# Shaping a minibinder against NrdI

The target is the protein NrdI from Rhizobium johnstonii. Its site spans several helices, adjoining loops and a short strand, mixing hydrophobic patches with charged and polar side chains.

Target sequence: MGLIVYYSSRSENTHRFVAKLGLRAARIPPSGAAGAFHIREPFVLIVPTYSGDGGKGAVPKQVIRFLNDAENRGHIRGVIAAGNSNFGETYGLAGDVVSQKCQVPYLYRFELLGTEADVANVKHGMERFWTREHL

The binder has 77 residues in three helices, with a long loop after the first.

Starting sequence: MSMPEEVEEAARRAVETMKKSGEENKTEEDRRLDAPVNQELLKEAHKAYSRIRKLIEEGGPAMWWLFIDLTRKFFAQ

All structures and binding outcomes here come from computation rather than experiment. Each step makes swaps in the parent, the best binder so far.

## The binder's long loop and its flanks

Step 1. Binder Val37 grazes the target, while Leu42 rests against target Leu93 and Asp96. Would Val37Glu with Leu42Ser lose grip?

Result: Yes, the predicted grip loosens greatly, and the parent stays. Ser42 hydrogen-bonds to target Gln100 but gives up the leucine's packing. Lost hydrophobic cover is a likely cause, though the glutamate may contribute.

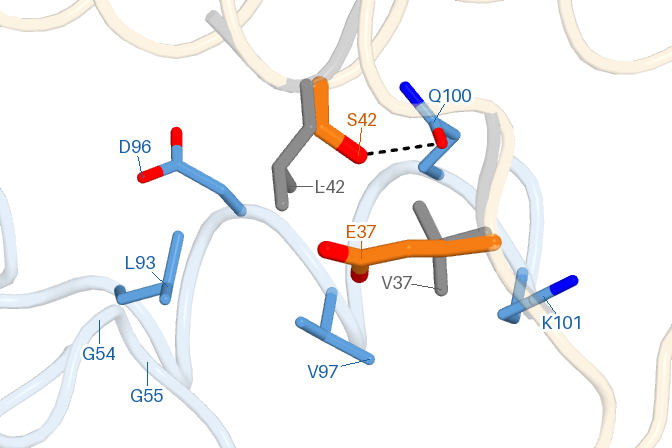
Leu42Ser and Val37Glu near target Leu93, Asp96 and Gln100, with old side chains gray, new ones orange and target residues blue. Dashes in these pictures mark polar contacts in a single prediction; the text follows the consensus of the predictions, so the two can differ.

Step 2. Binder Asn25 skims target Gln100 and Lys101, and Trp65 leans on target Arg128. Tighter or looser after Asn25Leu and Trp65Ala?

Result: Slightly tighter in the model, and both swaps carry forward. Leu25 lies against target Lys101 and Gln103, plausibly suiting their carbon stems, while Ala65 still reaches Arg128.

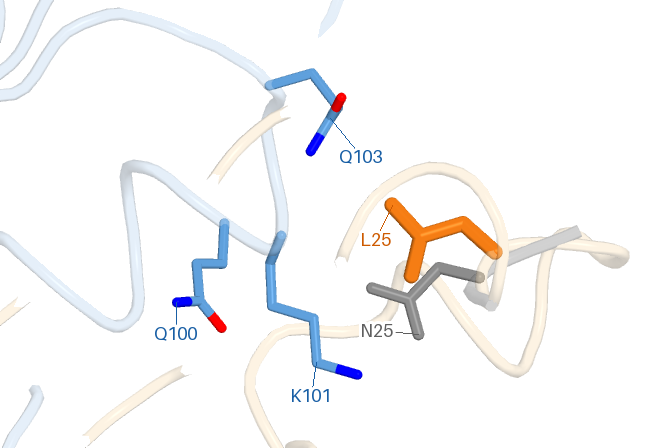
Asn25Leu beside target Gln100, Lys101 and Gln103.

Step 3. Binder Lys19, Ser21 and Leu25 surround target Gln103, the serine hydrogen-bonding to it, and Phe67 meets target Leu107. What is expected of Lys19Ser, Ser21Arg, Leu25Met and Phe67Ile?

Result: Likely much weaker binding than the parent's. Arg21 bonds to target Gln100 instead, Met25 keeps the leucine's partners, and Ser19 and Ile67 make no lasting contact. Uncovering Leu107 may be part of the cost.

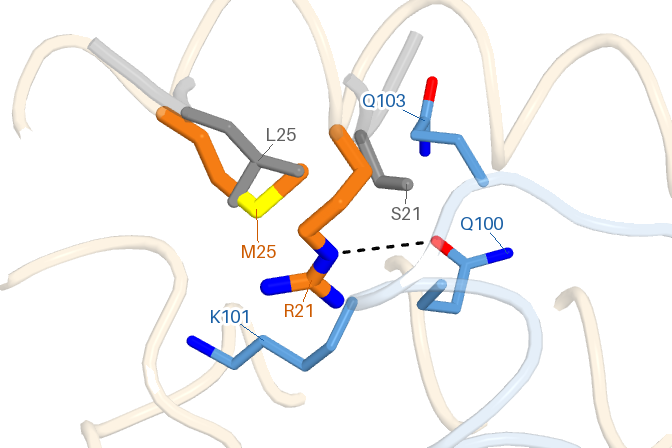
Leu25Met and Ser21Arg near target Gln100, Lys101 and Gln103.

Step 4. Binder Val37 and Ala45 both lightly brush target Gln100. Would Val37Pro with Ala45Leu loosen the hold?

Result: No, the modelled hold is about the same, so the parent stays. Leu45 now presses on Gln100, but binder Glu28 loses its salt bridge to target Arg73, perhaps offsetting that.

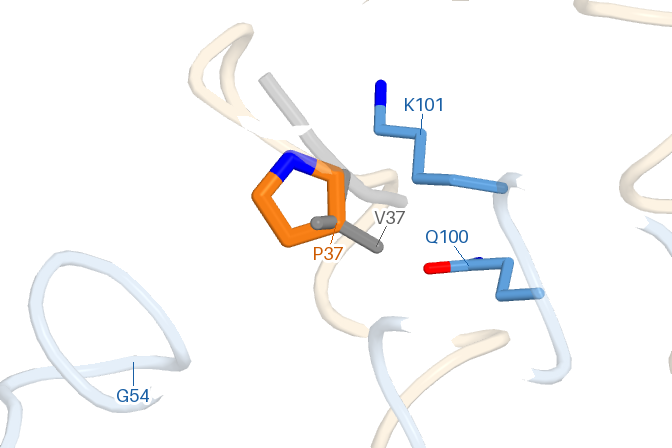
Val37Pro near target Gly54, Gln100 and Lys101.

## The target's helices and strand

Step 5. Binder Leu33 nestles among target Ile64, Leu67 and Val98, and Leu41's backbone bonds to target Gln100. His46 bonds to target Asp96, and Arg53 pairs with target Asp118. Tighter or looser after Leu33Ile, Leu41Phe, His46Ser and Arg53Asn?

Result: Neither, by prediction, and nothing is kept. Ile33 trades target Val98 for Val59, and Phe41 retains the backbone bond. Ser46 and Asn53 shed several polar links, and the contacts do not explain why this costs so little.

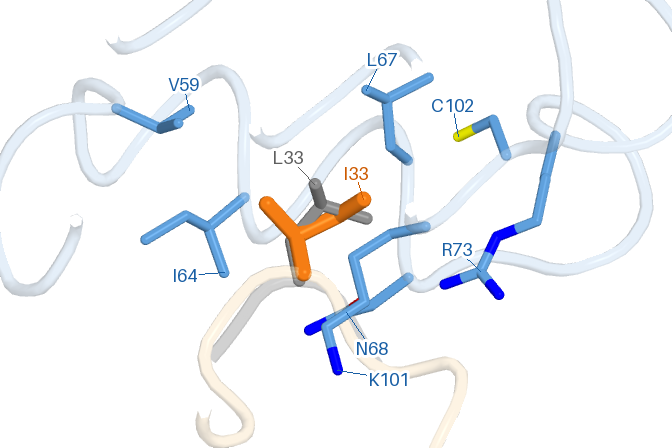
Leu33Ile among target Val59, Ile64 and Leu67.

Step 6. Binder Met18 holds target Gln103 through packing and a backbone bond, while Glu57 has no regular partner. What is expected of Met18Leu and Glu57Gln?

Result: Binding is likely comparable, and the parent stands. Leu18 keeps those contacts and adds target Gln100, while Gln57 stays free. One hydrophobic side chain seems to substitute for another.

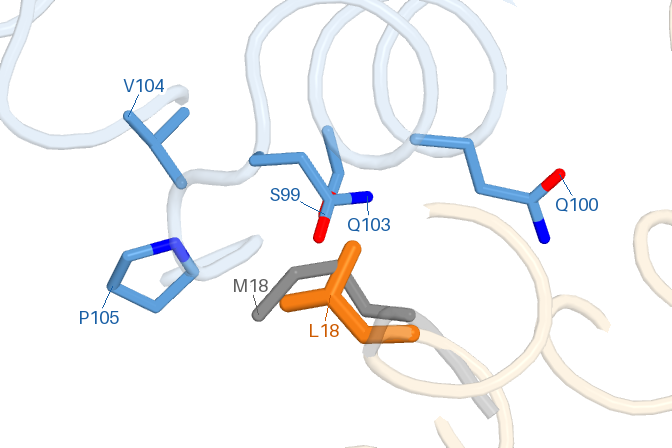
Met18Leu beside target Gln100 and Gln103.

Step 7. Binder Met18, Ala45 and Arg53 sit as before, and Arg72 touches target Phe129 and bonds to its backbone. Would Met18Leu, Ala45Leu, Arg53Asn and Arg72Phe lose grip?

Result: No, the predicted grip tightens slightly, and all four carry forward. Phe72 lies against target Phe129, Arg132 and Glu133, and both leucines meet target Gln100. Added packing may outweigh the lost salt bridge to target Asp118, but no single swap can take the credit.

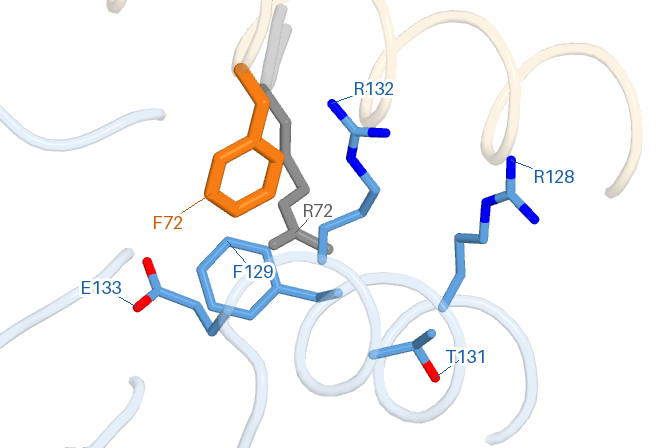
Arg72Phe near target Phe129, Arg132 and Glu133.

Step 8. Binder Glu57 is unengaged, Trp64 lies between target Leu107, Tyr108 and Gly125, and Phe75 touches target Pro105. Tighter or looser after Glu57Gln, Trp64Phe and Phe75Arg?

Result: Tighter, as computed, making this the parent. Phe64 keeps most of the tryptophan's packing without its hydrogen bond, Gln57 bonds to target Tyr108 and Asp118, and Arg75 makes only glancing contact. Gln57 finds no partner in step 6, so its role probably depends on the surrounding swaps.

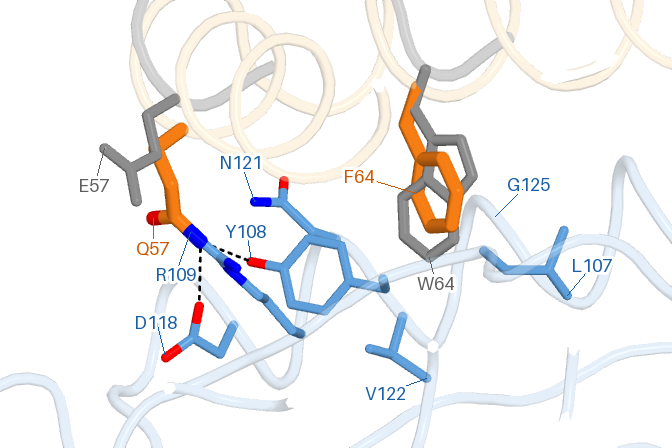
Trp64Phe and Glu57Gln near target Leu107, Tyr108 and Asp118.

## Polar contacts of the loop and helices

Step 9. Binder Gly22 skims target Gln103, the backbones of Arg31 and Pro36 bond to target Arg73 and Lys101, and Gln39 bonds to target Gly54. What is expected of Gly22His, Arg31Tyr, Pro36Tyr and Gln39Ser?

Result: Likely similar binding, so none is kept. His22 reaches Gln103, Tyr31 leans on Arg73 and Tyr36 retains the backbone bond, while Ser39 lets go. Gains and losses may cancel.

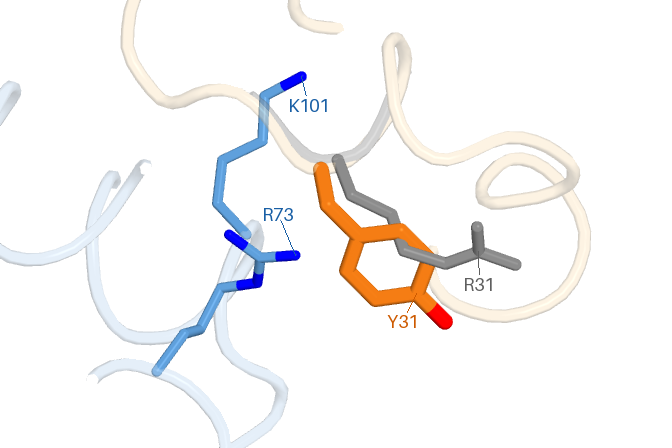
Arg31Tyr with target Arg73 and Lys101.

Step 10. Binder Asn53 bonds to the backbone of target Arg109, and Pro61 rests on target His124. Would Asn53Ile with Pro61Ser weaken the hold?

Result: No, the predicted hold hardly changes, and the parent stays. Ile53 spreads over target Tyr106, Tyr108 and Arg109, and Ser61 bonds to target Asn121 and His124. Binder Gln57 loses its bonds from step 8, possibly evening things out.

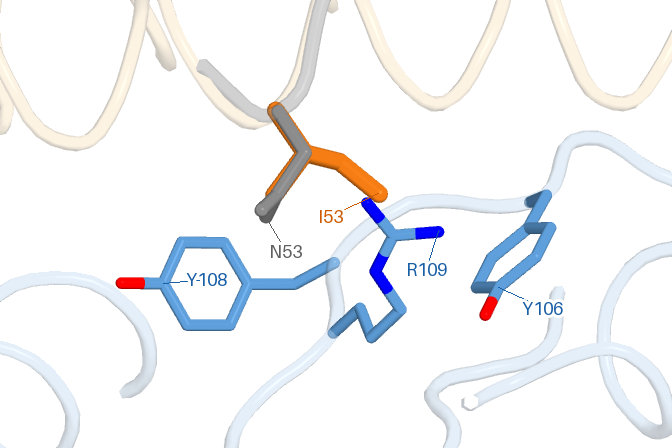
Asn53Ile beside target Tyr106, Tyr108 and Arg109.

Step 11. Binder Arg32 touches target Asn68, Ala35 brushes target Lys101, and Leu45 covers target Gln100. Tighter or looser after Arg32Asn, Ala35Asp and Leu45Thr?

Result: Neither, really, in the model. Each new residue hydrogen-bonds to the same partner. Such bonds may gain little because they replace bonds to water.

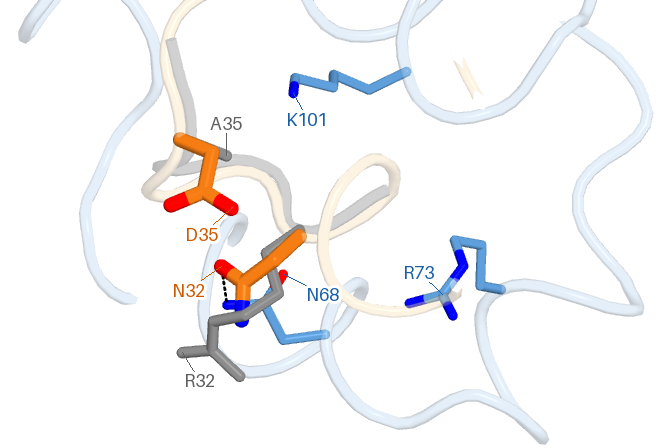
Arg32Asn and Ala35Asp near target Asn68, Arg73 and Lys101.

## Around the binder's second and third helices

Step 12. Binder Tyr49 bonds to target Ser99 and Tyr106, and Ser21 to target Gln103. Arg13 is free, and Ala65 grazes target Arg128. What is expected of Arg13Glu, Ser21Val, Tyr49Trp and Ala65Glu?

Result: Binding likely matches the parent's. Those bonds disappear, but Trp49 meets target Pro105 and Tyr106, Val21 stays on target Gln100, and Glu65 reaches Arg128. Packing may compensate.

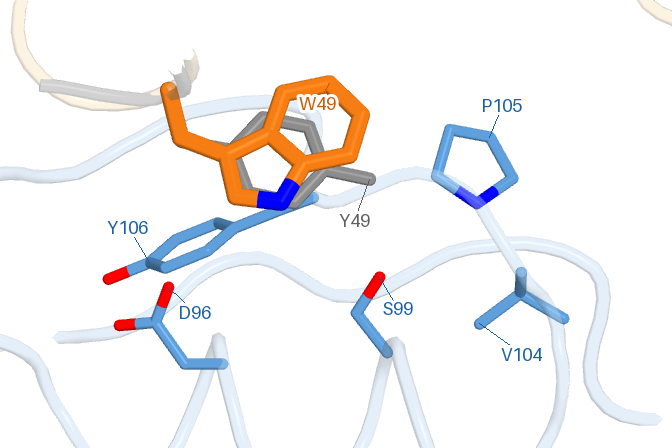
Tyr49Trp near target Ser99, Pro105 and Tyr106.

Step 13. Binder Leu33 occupies its hydrophobic patch, His46 bonds to target Asp96, Asp69 pairs with target Arg128 and Arg132, and Phe72 meets target Phe129. Would Leu33Ile, His46Ser, Asp69Ser and Phe72Arg lose grip?

Result: No, the computed grip stays about level, and the parent remains. Ile33 stays in the patch and Ser46 bonds to Asp96. Ser69 loses the salt bridges, which Arg72 may offset by pairing with target Glu133.

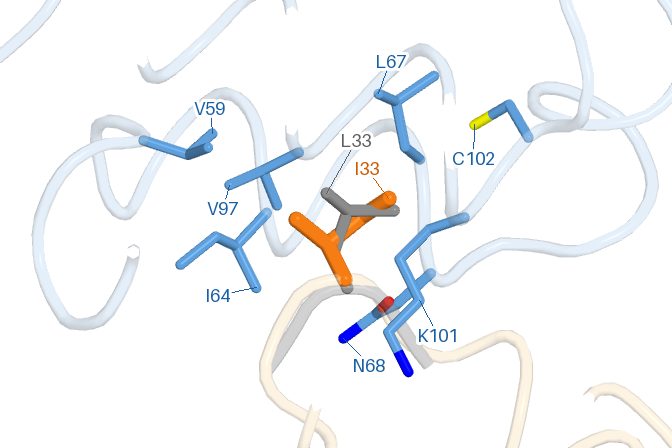
Leu33Ile near target Val59, Ile64, Leu67 and Lys101.

Step 14. Binder Leu45 covers target Gln100, and Asp69 bridges target Arg128 and Arg132. Tighter or looser after Leu45Gln and Asp69Glu?

Result: Neither, by prediction. Glu69 preserves the bridges. Gln45 bonds to target Ser99 and Gln100 while binder Tyr49 loses Ser99, suggesting an even exchange.

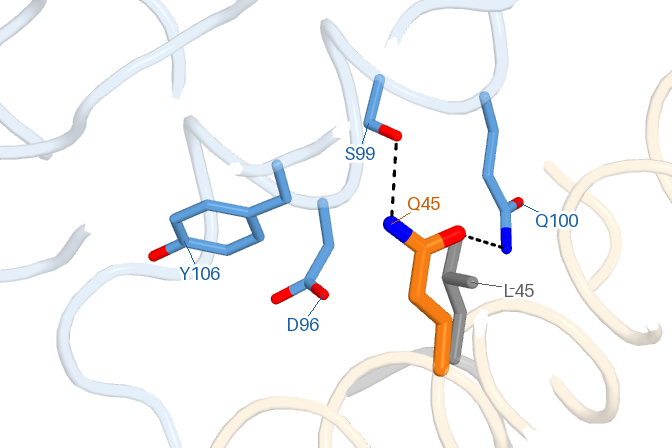
Leu45Gln among target Asp96, Ser99 and Gln100.

Step 15. Binder Leu25 meets target Lys101 and Gln103, Asn38 skims target Gln100, and Ser50 bonds to target Arg109. Ile68 sits against target Gly125, Arg128 and Phe129. What is expected of Leu25Asn, Asn38Tyr, Ser50Arg and Ile68Arg?

Result: Binding is likely far weaker, and the parent stays. The binder cannot be placed reliably, so its new contacts are unknown. Repulsion between the added arginines and the target's own is one possible cause.

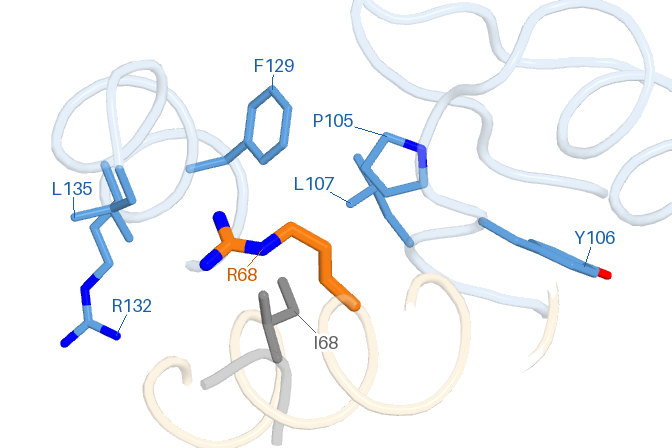
Ile68Arg near target Leu107, Phe129 and Arg132, with the old binder laid onto the new pose.

## The whole interface

The best design comes from step 8 and is predicted to bind far better than the start. It carries Met18Leu, Asn25Leu, Ala45Leu, Arg53Asn, Glu57Gln, Trp64Phe, Trp65Ala, Arg72Phe and Phe75Arg.

Final sequence: MSMPEEVEEAARRAVETLKKSGEELKTEEDRRLDAPVNQELLKELHKAYSRINKLIQEGGPAMFALFIDLTFKFRAQ

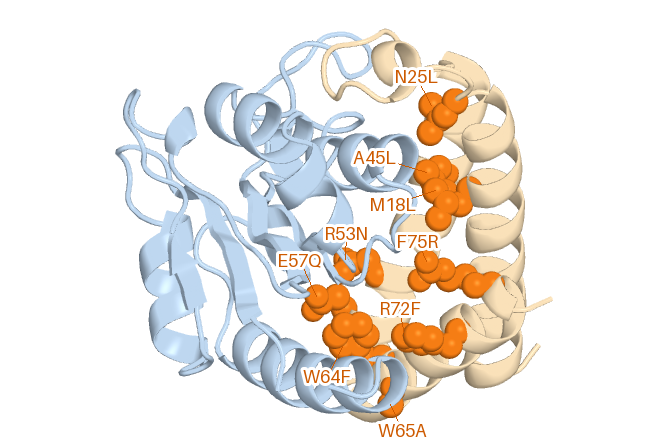
The final complex, with the target pale blue, the binder pale orange and side chains that differ from the start as orange spheres.

The predictions favor hydrophobic packing across the site: binder Leu42 on target Leu93, leucine or isoleucine at 33 by target Ile64 and Leu67, Leu18 and Leu25 around target Gln103, and Phe64, Phe67 and Ile68 between target Leu107 and Phe129. Polar links accompany these, from binder Tyr49 to target Ser99 and from binder Gln57 to target Tyr108 and Asp118. Binder positions 45, 46, 53 and 72 accept varied chemistry, and extra hydrogen bonds often bring no predicted gain.

Because the swaps come in groups, the cautions are inferences: avoid a small polar residue at binder position 42, losing the ring at 67, or placing arginines at 50 and 68, opposite the target's own.